# Shaping a minibinder against a fruit fly PH domain

A tyrosine stands out on one strand of the PH domain of the Drosophila melanogaster PH and SEC7 domain-containing protein, with a methionine close by and charged residues around them. A 74-residue minibinder was modelled against this site. All structures and binding outcomes here were computed, and none was measured in an experiment.

Target: VEYKKGYVMRKCCYDSSFKKTPFGKRSWKMFYCTLRDLVLYLHKDEHGFRKSQMSDNLHNAIRIHHALATKANDYTKKQHVFRLQTADQAEYLFQTSDSKELQSWVETINYVCA

Starting binder: QRRRFSERRREVLRELMREMRMMYLFAKQNGGDGEEAEELRQMLNFVQAILADGDEDDAEGFRDFFRAFRRRRQ

Computed backbone of the complex, before any changes:
């Protein structure tokens, strides 16, 4: 079941070992993002998603079981940012294209992982 | 190391925005369910934000993504 899709910019803040993501790997990068079942898939382009199916991007996936998405009002460098904290202590920031998309992603992620 | 935009980088991004605006207008006029137009609108919003911020690393991440997107249209 696919719950939502759209473009996002994502930044990695902490990896699963609760260590701060190294410099050079903390840049914002654009992805085509889909939420299916309990997995947030991040695709490097929409073509890859449609053509090569799920398998090409499995290693660029985030499990959202017991995760929490919250608006990142404390992050002032960009507008329309939410924070995703996963059960294994990884932390990501996501930027959406506008406030409507921001609200929709936060609501959908938290609905699915509830 | 913080990397700031050169004027050449800004020019490249402005050209990209012009191309994307044309693609958006075409998709809007010919779009069936409007999905392509909405996706292009989202991408245009991101490019605008990148230009305002001026961070070279953000521009690199977007350019790589958009290059792959353009290849699909061939």
């Amino acid at each position: 079941v696919e719950y939502k899709k759209g473009y996002v910019m994502r930044k990695c803040c902490y990896d699963s070992s609760f260590k701060k993501t190294p410099f050079g790997k903390r840049s914002w990068k654009m992805f085509y993002c889909t939420l299916r079942d309990l997995v947030l898939y991040l695709h490097k382009d929409e073509h890859g998603f449609r053509k090569s199916q799920m398998s090409d991007n499995l290693h660029n996936a985030i499990r959202i079981h017991h995760a929490l998405a919250t608006k990142a009002n404390d992050y002032t460098k960009k507008q329309h940012v939410f924070r995703l904290q996963t059960a294994d202590q990884a932390e990501y920031l996501f930027q959406t294209s506008d406030s409507k998309e921001l609200q929709s992603w936060v609501e959908t992620i938290n609905y699915v992982c509830a | 190391q913080r990397r700031r935009f050169s004027e050449r980088r800004r020019e490249v991004l402005r050209e990209l925005m012009r191309e994307m605006r044309m693609m958006y207008l075409f998709a809007k006029q010919n779009g069936g369910d409007g999905e392509e137009a909405e996706e292009l609108r989202q991408m245009l919003n991101f490019v605008q934000a990148i230009l305002a911020d001026g961070d070279e690393d953000d521009a690199e991440g977007f350019r790589d993504f958009f290059r792959a997107f353009r290849r699909r249209r061939q």

The binder's second and third helices covered that tyrosine, Y7, and the methionine, M30. Every mutation below was made in the binder, and each design was built on and compared with the best design so far.

## Design 1: Q42T, F46L and D64P

In helix 2, Q42 hydrogen-bonded to the target's Y7 backbone, and F46 lay against target Y7, V8, M9, M30 and Q95 to S97. D64, in helix 3, had no lasting contact. Predicted binding was greatly reduced, and the binder could not be placed reliably. Shorter side chains or a helix-disrupting proline could each be responsible.

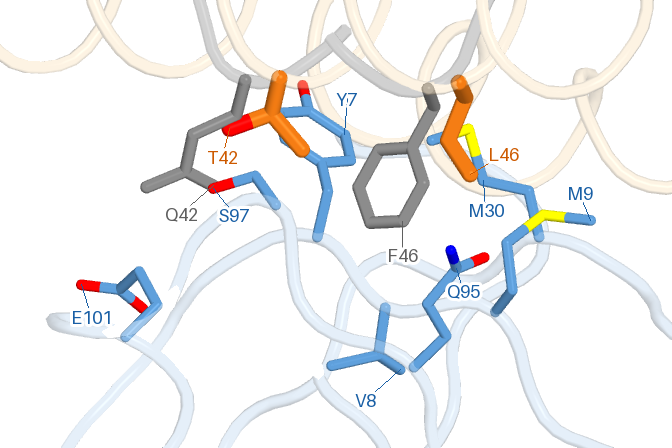
F46L and Q42T overlaid on the earlier pose near target Y7, M30 and S97, with old side chains gray, new ones orange and target residues blue. Dashes in these pictures mark polar contacts in a single prediction; the description keeps to bonds found in a majority of the models.

## Design 2: E35P

E35, in helix 2, formed salt bridges with target K5 and R50 but also sat near the negative E46. Predicted binding was essentially unchanged, and the mutation was not kept. Proline made no stable contact, while binder D53 paired with target K78, so losses and gains may have balanced.

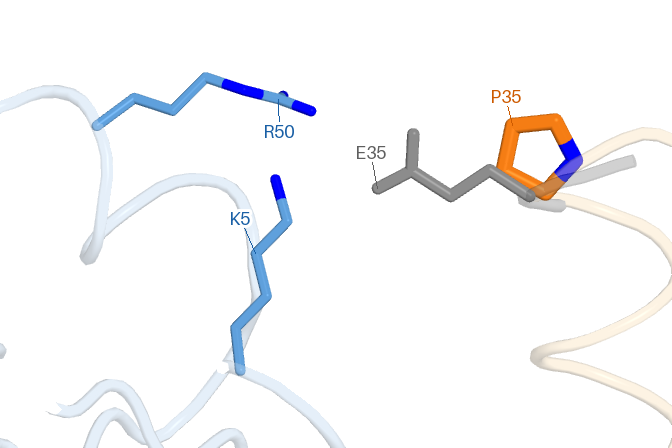
E35P with target K5 and R50.

## Design 3: Q42L and R72K

Q42 touched target Y7 and S97, while R72, in helix 3, rested on target H47 near the positive R50. The pair brought a large predicted loss, leaving the binder's position uncertain. Leucine lacks glutamine's polar tip, but its effect could not be separated from the lysine's.

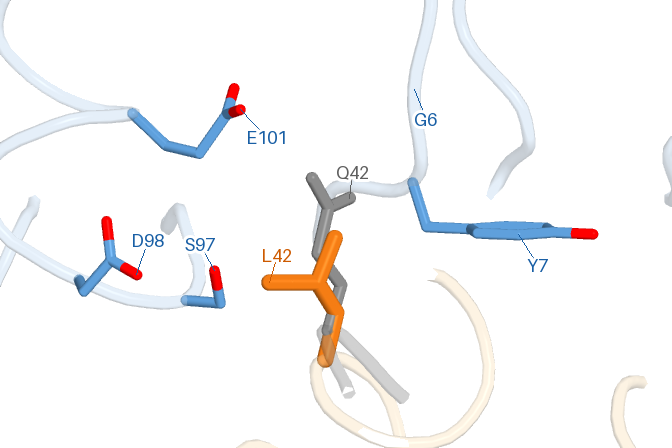
Q42L with target Y7, S97 and E101.

## Design 4: A68Y

A68, in helix 3, lay against target D45. Predicted binding stayed about level, so alanine remained. The tyrosine only grazed D45, suggesting that its ring found little to cover.

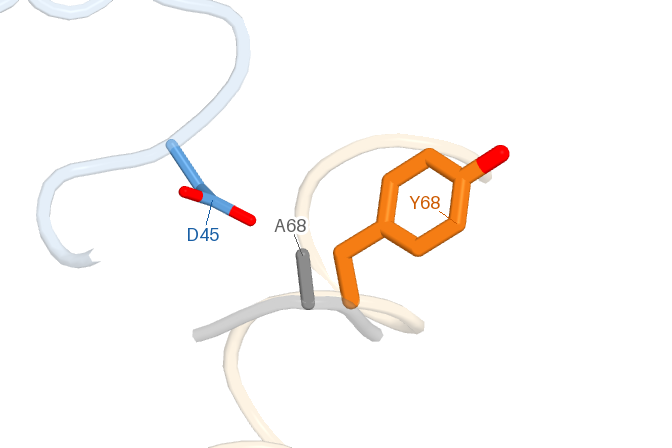
A68Y with target D45.

## Design 5: F46N

This time F46, nestled between target Y7, M9, M30 and the Q95 to S97 stretch, was changed alone. The design was predicted to bind far worse and had no dependable placement. A small polar amide probably could not replace a ring buried across so much of the site.

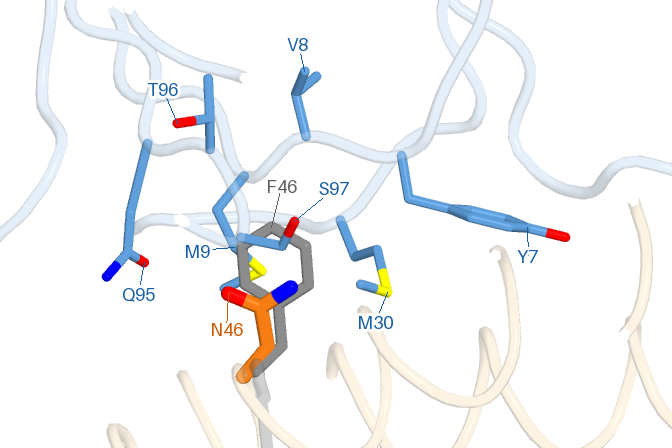
F46N overlaid on the earlier pose among target Y7, M9, M30 and Q95.

## Design 6: E39K

E39, in helix 2, touched target Y7 and placed its negative charge near target E46. Predicted binding was improved, making this the best design so far. Lysine kept the Y7 contact, reached target Y32 and formed a salt bridge with E46, as did binder R73. The charge reversal likely turned repulsion into attraction.

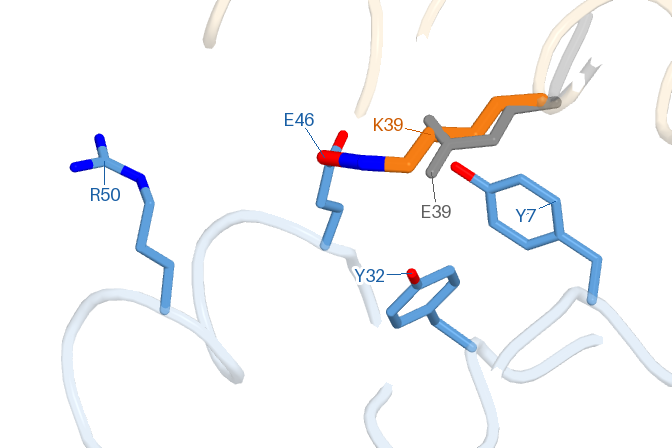
E39K with target Y7, Y32 and E46.

## Design 7: N45H and F65D

N45, in helix 2, hydrogen-bonded to the target's S97 backbone. F65, in helix 3, covered target Y7, M30, F31 and K44. Predicted binding fell sharply, and no trustworthy complex emerged. Aspartate would put a charge against a largely nonpolar patch, though the histidine may share the blame.

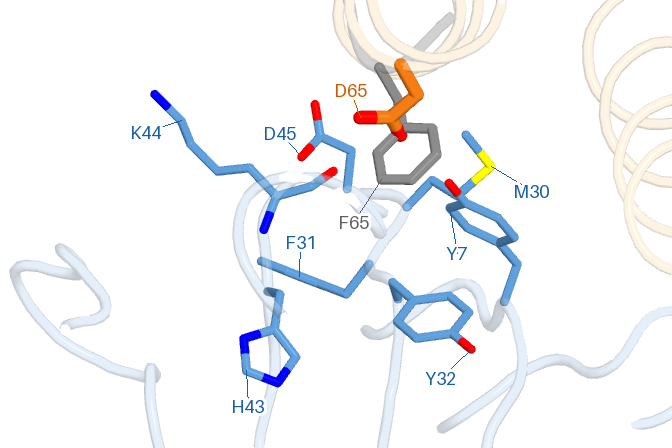
F65D with target Y7, M30, F31 and K44.

## Design 8: M43Q

M43, in helix 2, leaned on target Y7 and M30. Its replacement caused a large predicted loss, with no clear binding arrangement. Glutamine is similar in size but polar, so this spot probably needs a hydrophobic side chain.

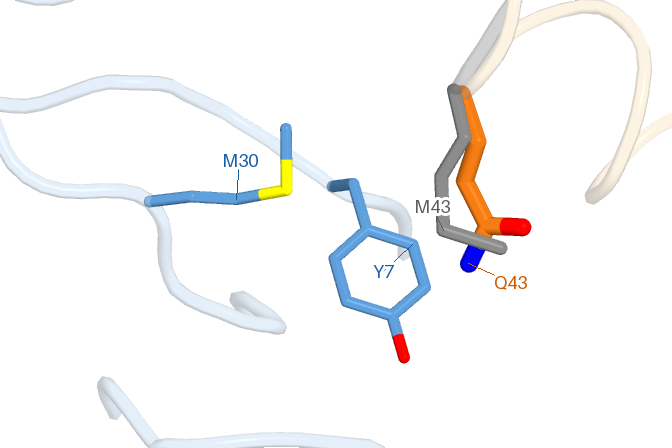
M43Q with target Y7 and M30.

## Design 9: Q42A

Q42, which spanned the target's Y7 backbone and S97, was now mutated alone. Predicted binding was much reduced. Alanine only brushed S97 and made no hydrogen bond to Y7, and binder K39 left target Y32. Glutamine's length and polar tip together may help seat the helix.

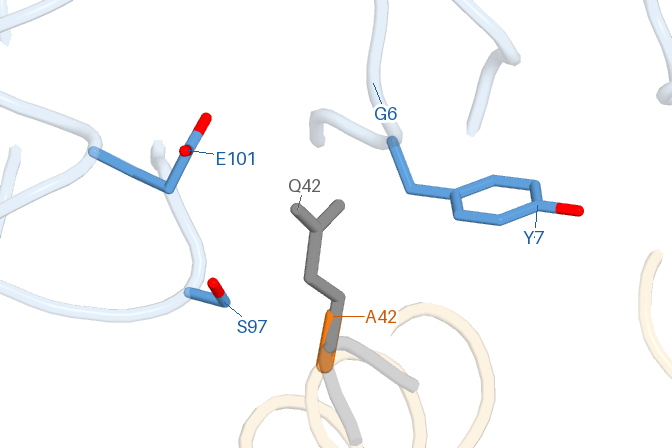
Q42A with target Y7, S97 and E101.

## Design 10: A49L

A49, in helix 2, only just reached target Q95. The design gave a predicted gain and was carried forward. Leucine settled against target H80 and S97, probably filling space that alanine left empty. Nearby, binder Q42 reached target E101, and N45 moved its hydrogen bond from target S97 to D98.

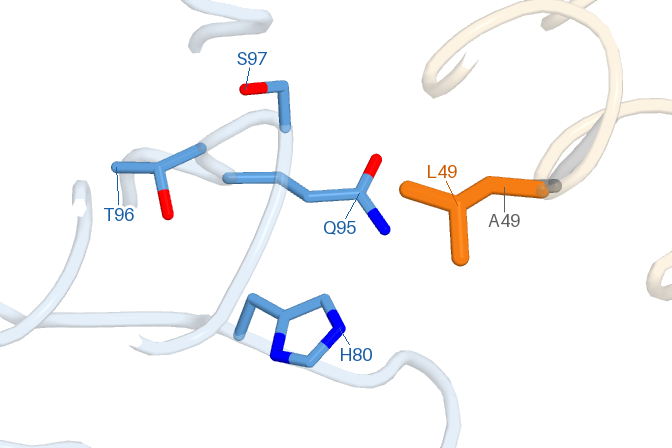
A49L with target H80, Q95 and S97.

## Design 11: Q42N and M43I

Q42 now touched target Y7, S97 and E101, and M43 lay on Y7. The pair was predicted to bind far worse. Asparagine still bonded to the Y7 backbone, and also to S97, but missed E101, while isoleucine still touched Y7. Binder R41 lost its salt bridge to target D98, and K39 and F65 lost aromatic neighbours. Either shorter side chain may have shifted the fit.

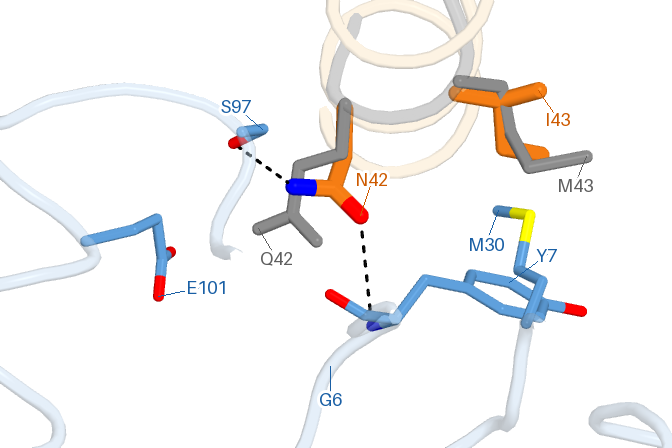
Q42N and M43I with target Y7, M30, S97 and E101.

## Design 12: D53E

D53, at the end of helix 2, formed a salt bridge with target K78. Predicted binding was improved, and the mutation was retained. Glutamate kept the bridge, lay along K78 and hydrogen-bonded to target Q95. Its extra methylene apparently gave the same charge a more useful reach.

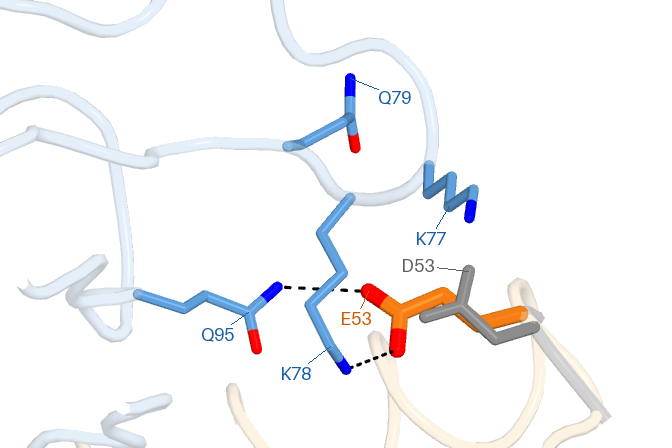
D53E with target K78 and Q95.

## Design 13: G54D, G61V and R72Q

Neither G54, in a loop, nor G61, in helix 3, touched the target consistently, while R72 by now paired with target D45. The design was predicted to bind better, and all three mutations stayed. V61 met target M9, K29 and M30. Q72 lay along target D45 to H47 and bonded to the E46 backbone, while D54 made no lasting contact. Added nonpolar contact and the new hydrogen bond were both plausible contributors, but neither was tested alone.

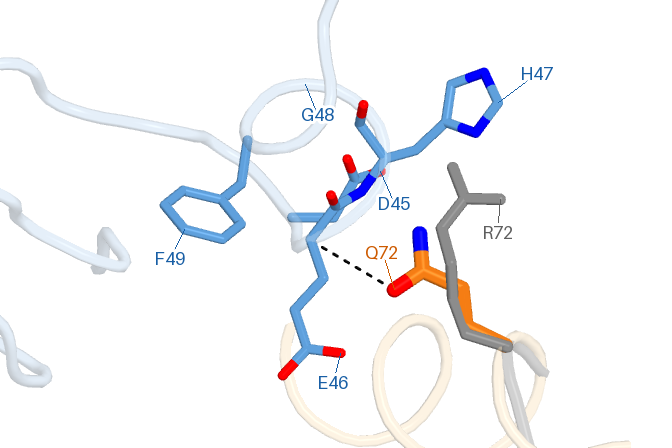
R72Q with target D45, E46 and H47.

## Design 14: F65W

F65 sat against target Y7, M30, F31 and K44. The larger ring produced a predicted loss. Tryptophan gained a hydrogen bond to the K44 backbone but gave up F31, and binder V61 parted from target M9 and M30. The extra bulk may have nudged helix 3 away.

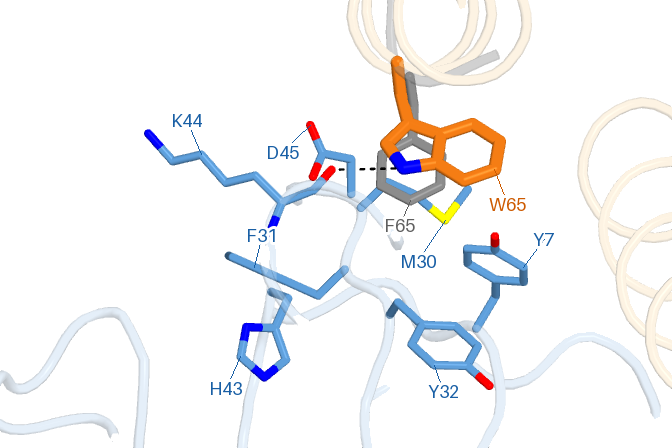
F65W with target Y7, M30, F31 and K44.

## Design 15: F62I

F62, in helix 3, touched only target M30. Predicted binding dropped steeply. Isoleucine no longer held that contact, binder D58 lost its salt bridge with target K78, and V61 moved from target K29 to W28. The ring probably helped position the whole helix.

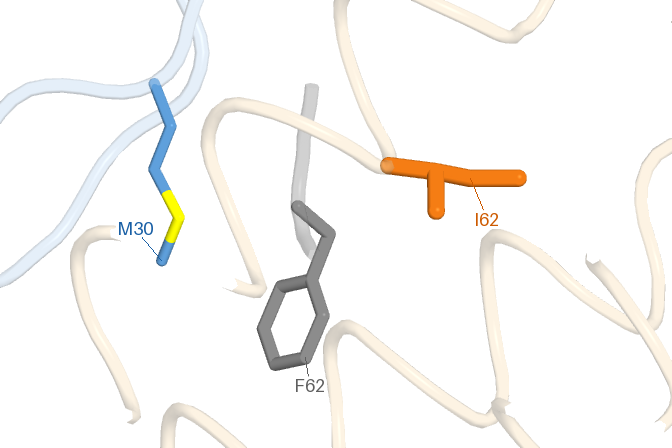
F62I with target M30.

## Design 16: F5I and E11R

Binder F5, in the opening loop, and E11, in helix 1, had no steady contact with the target. Predicted binding was improved, and both mutations were kept. Neither new residue engaged the target, so the contacts did not explain the gain.

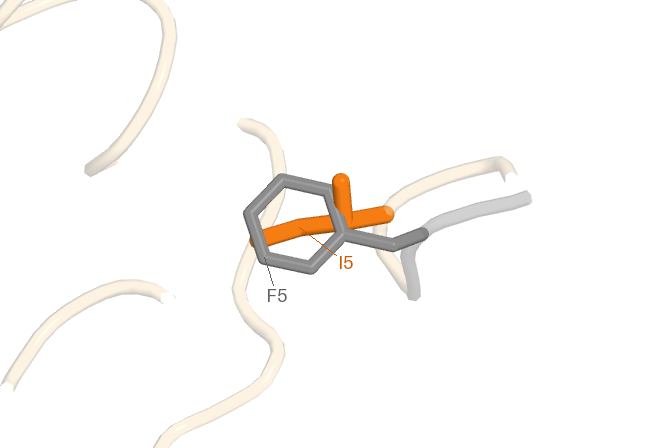
F5I, with no target residue near enough to be drawn.

## What the predictions favor

Design 16 was the best overall, with a confidently modelled interface and far better predicted binding than the start. It carried F5I, E11R, E39K, A49L, D53E, G54D, G61V and R72Q.

Final binder: QRRRISERRRRVLRELMREMRMMYLFAKQNGGDGEEAEKLRQMLNFVQLILAEDDEDDAEVFRDFFRAFRRQRQ

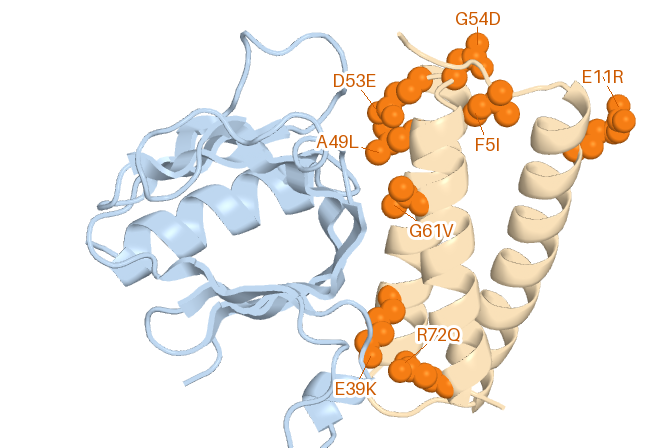
The final complex, with the target pale blue, the binder pale orange and mutated side chains as orange spheres.

The predictions favored a hydrophobic centre over target Y7 and M30, made of phenylalanines at binder positions 46, 62 and 65 and methionine at 43. Beside it, they favored glutamine at 42, long enough to reach both the target's Y7 backbone and E101.

Around that centre, they favored lysine at 39 facing target E46, leucine at 49 against H80, and glutamate at 53 reaching K78 and Q95. Valine at 61 and glutamine at 72 had support only as part of a combined change. Positions 35 and 68 tolerated the mutations tried, without predicted benefit.

The changes to avoid, by these predictions, were polar residues in the hydrophobic centre, a shortened side chain at 42, a smaller branched one at 62 and a bulkier ring at 65.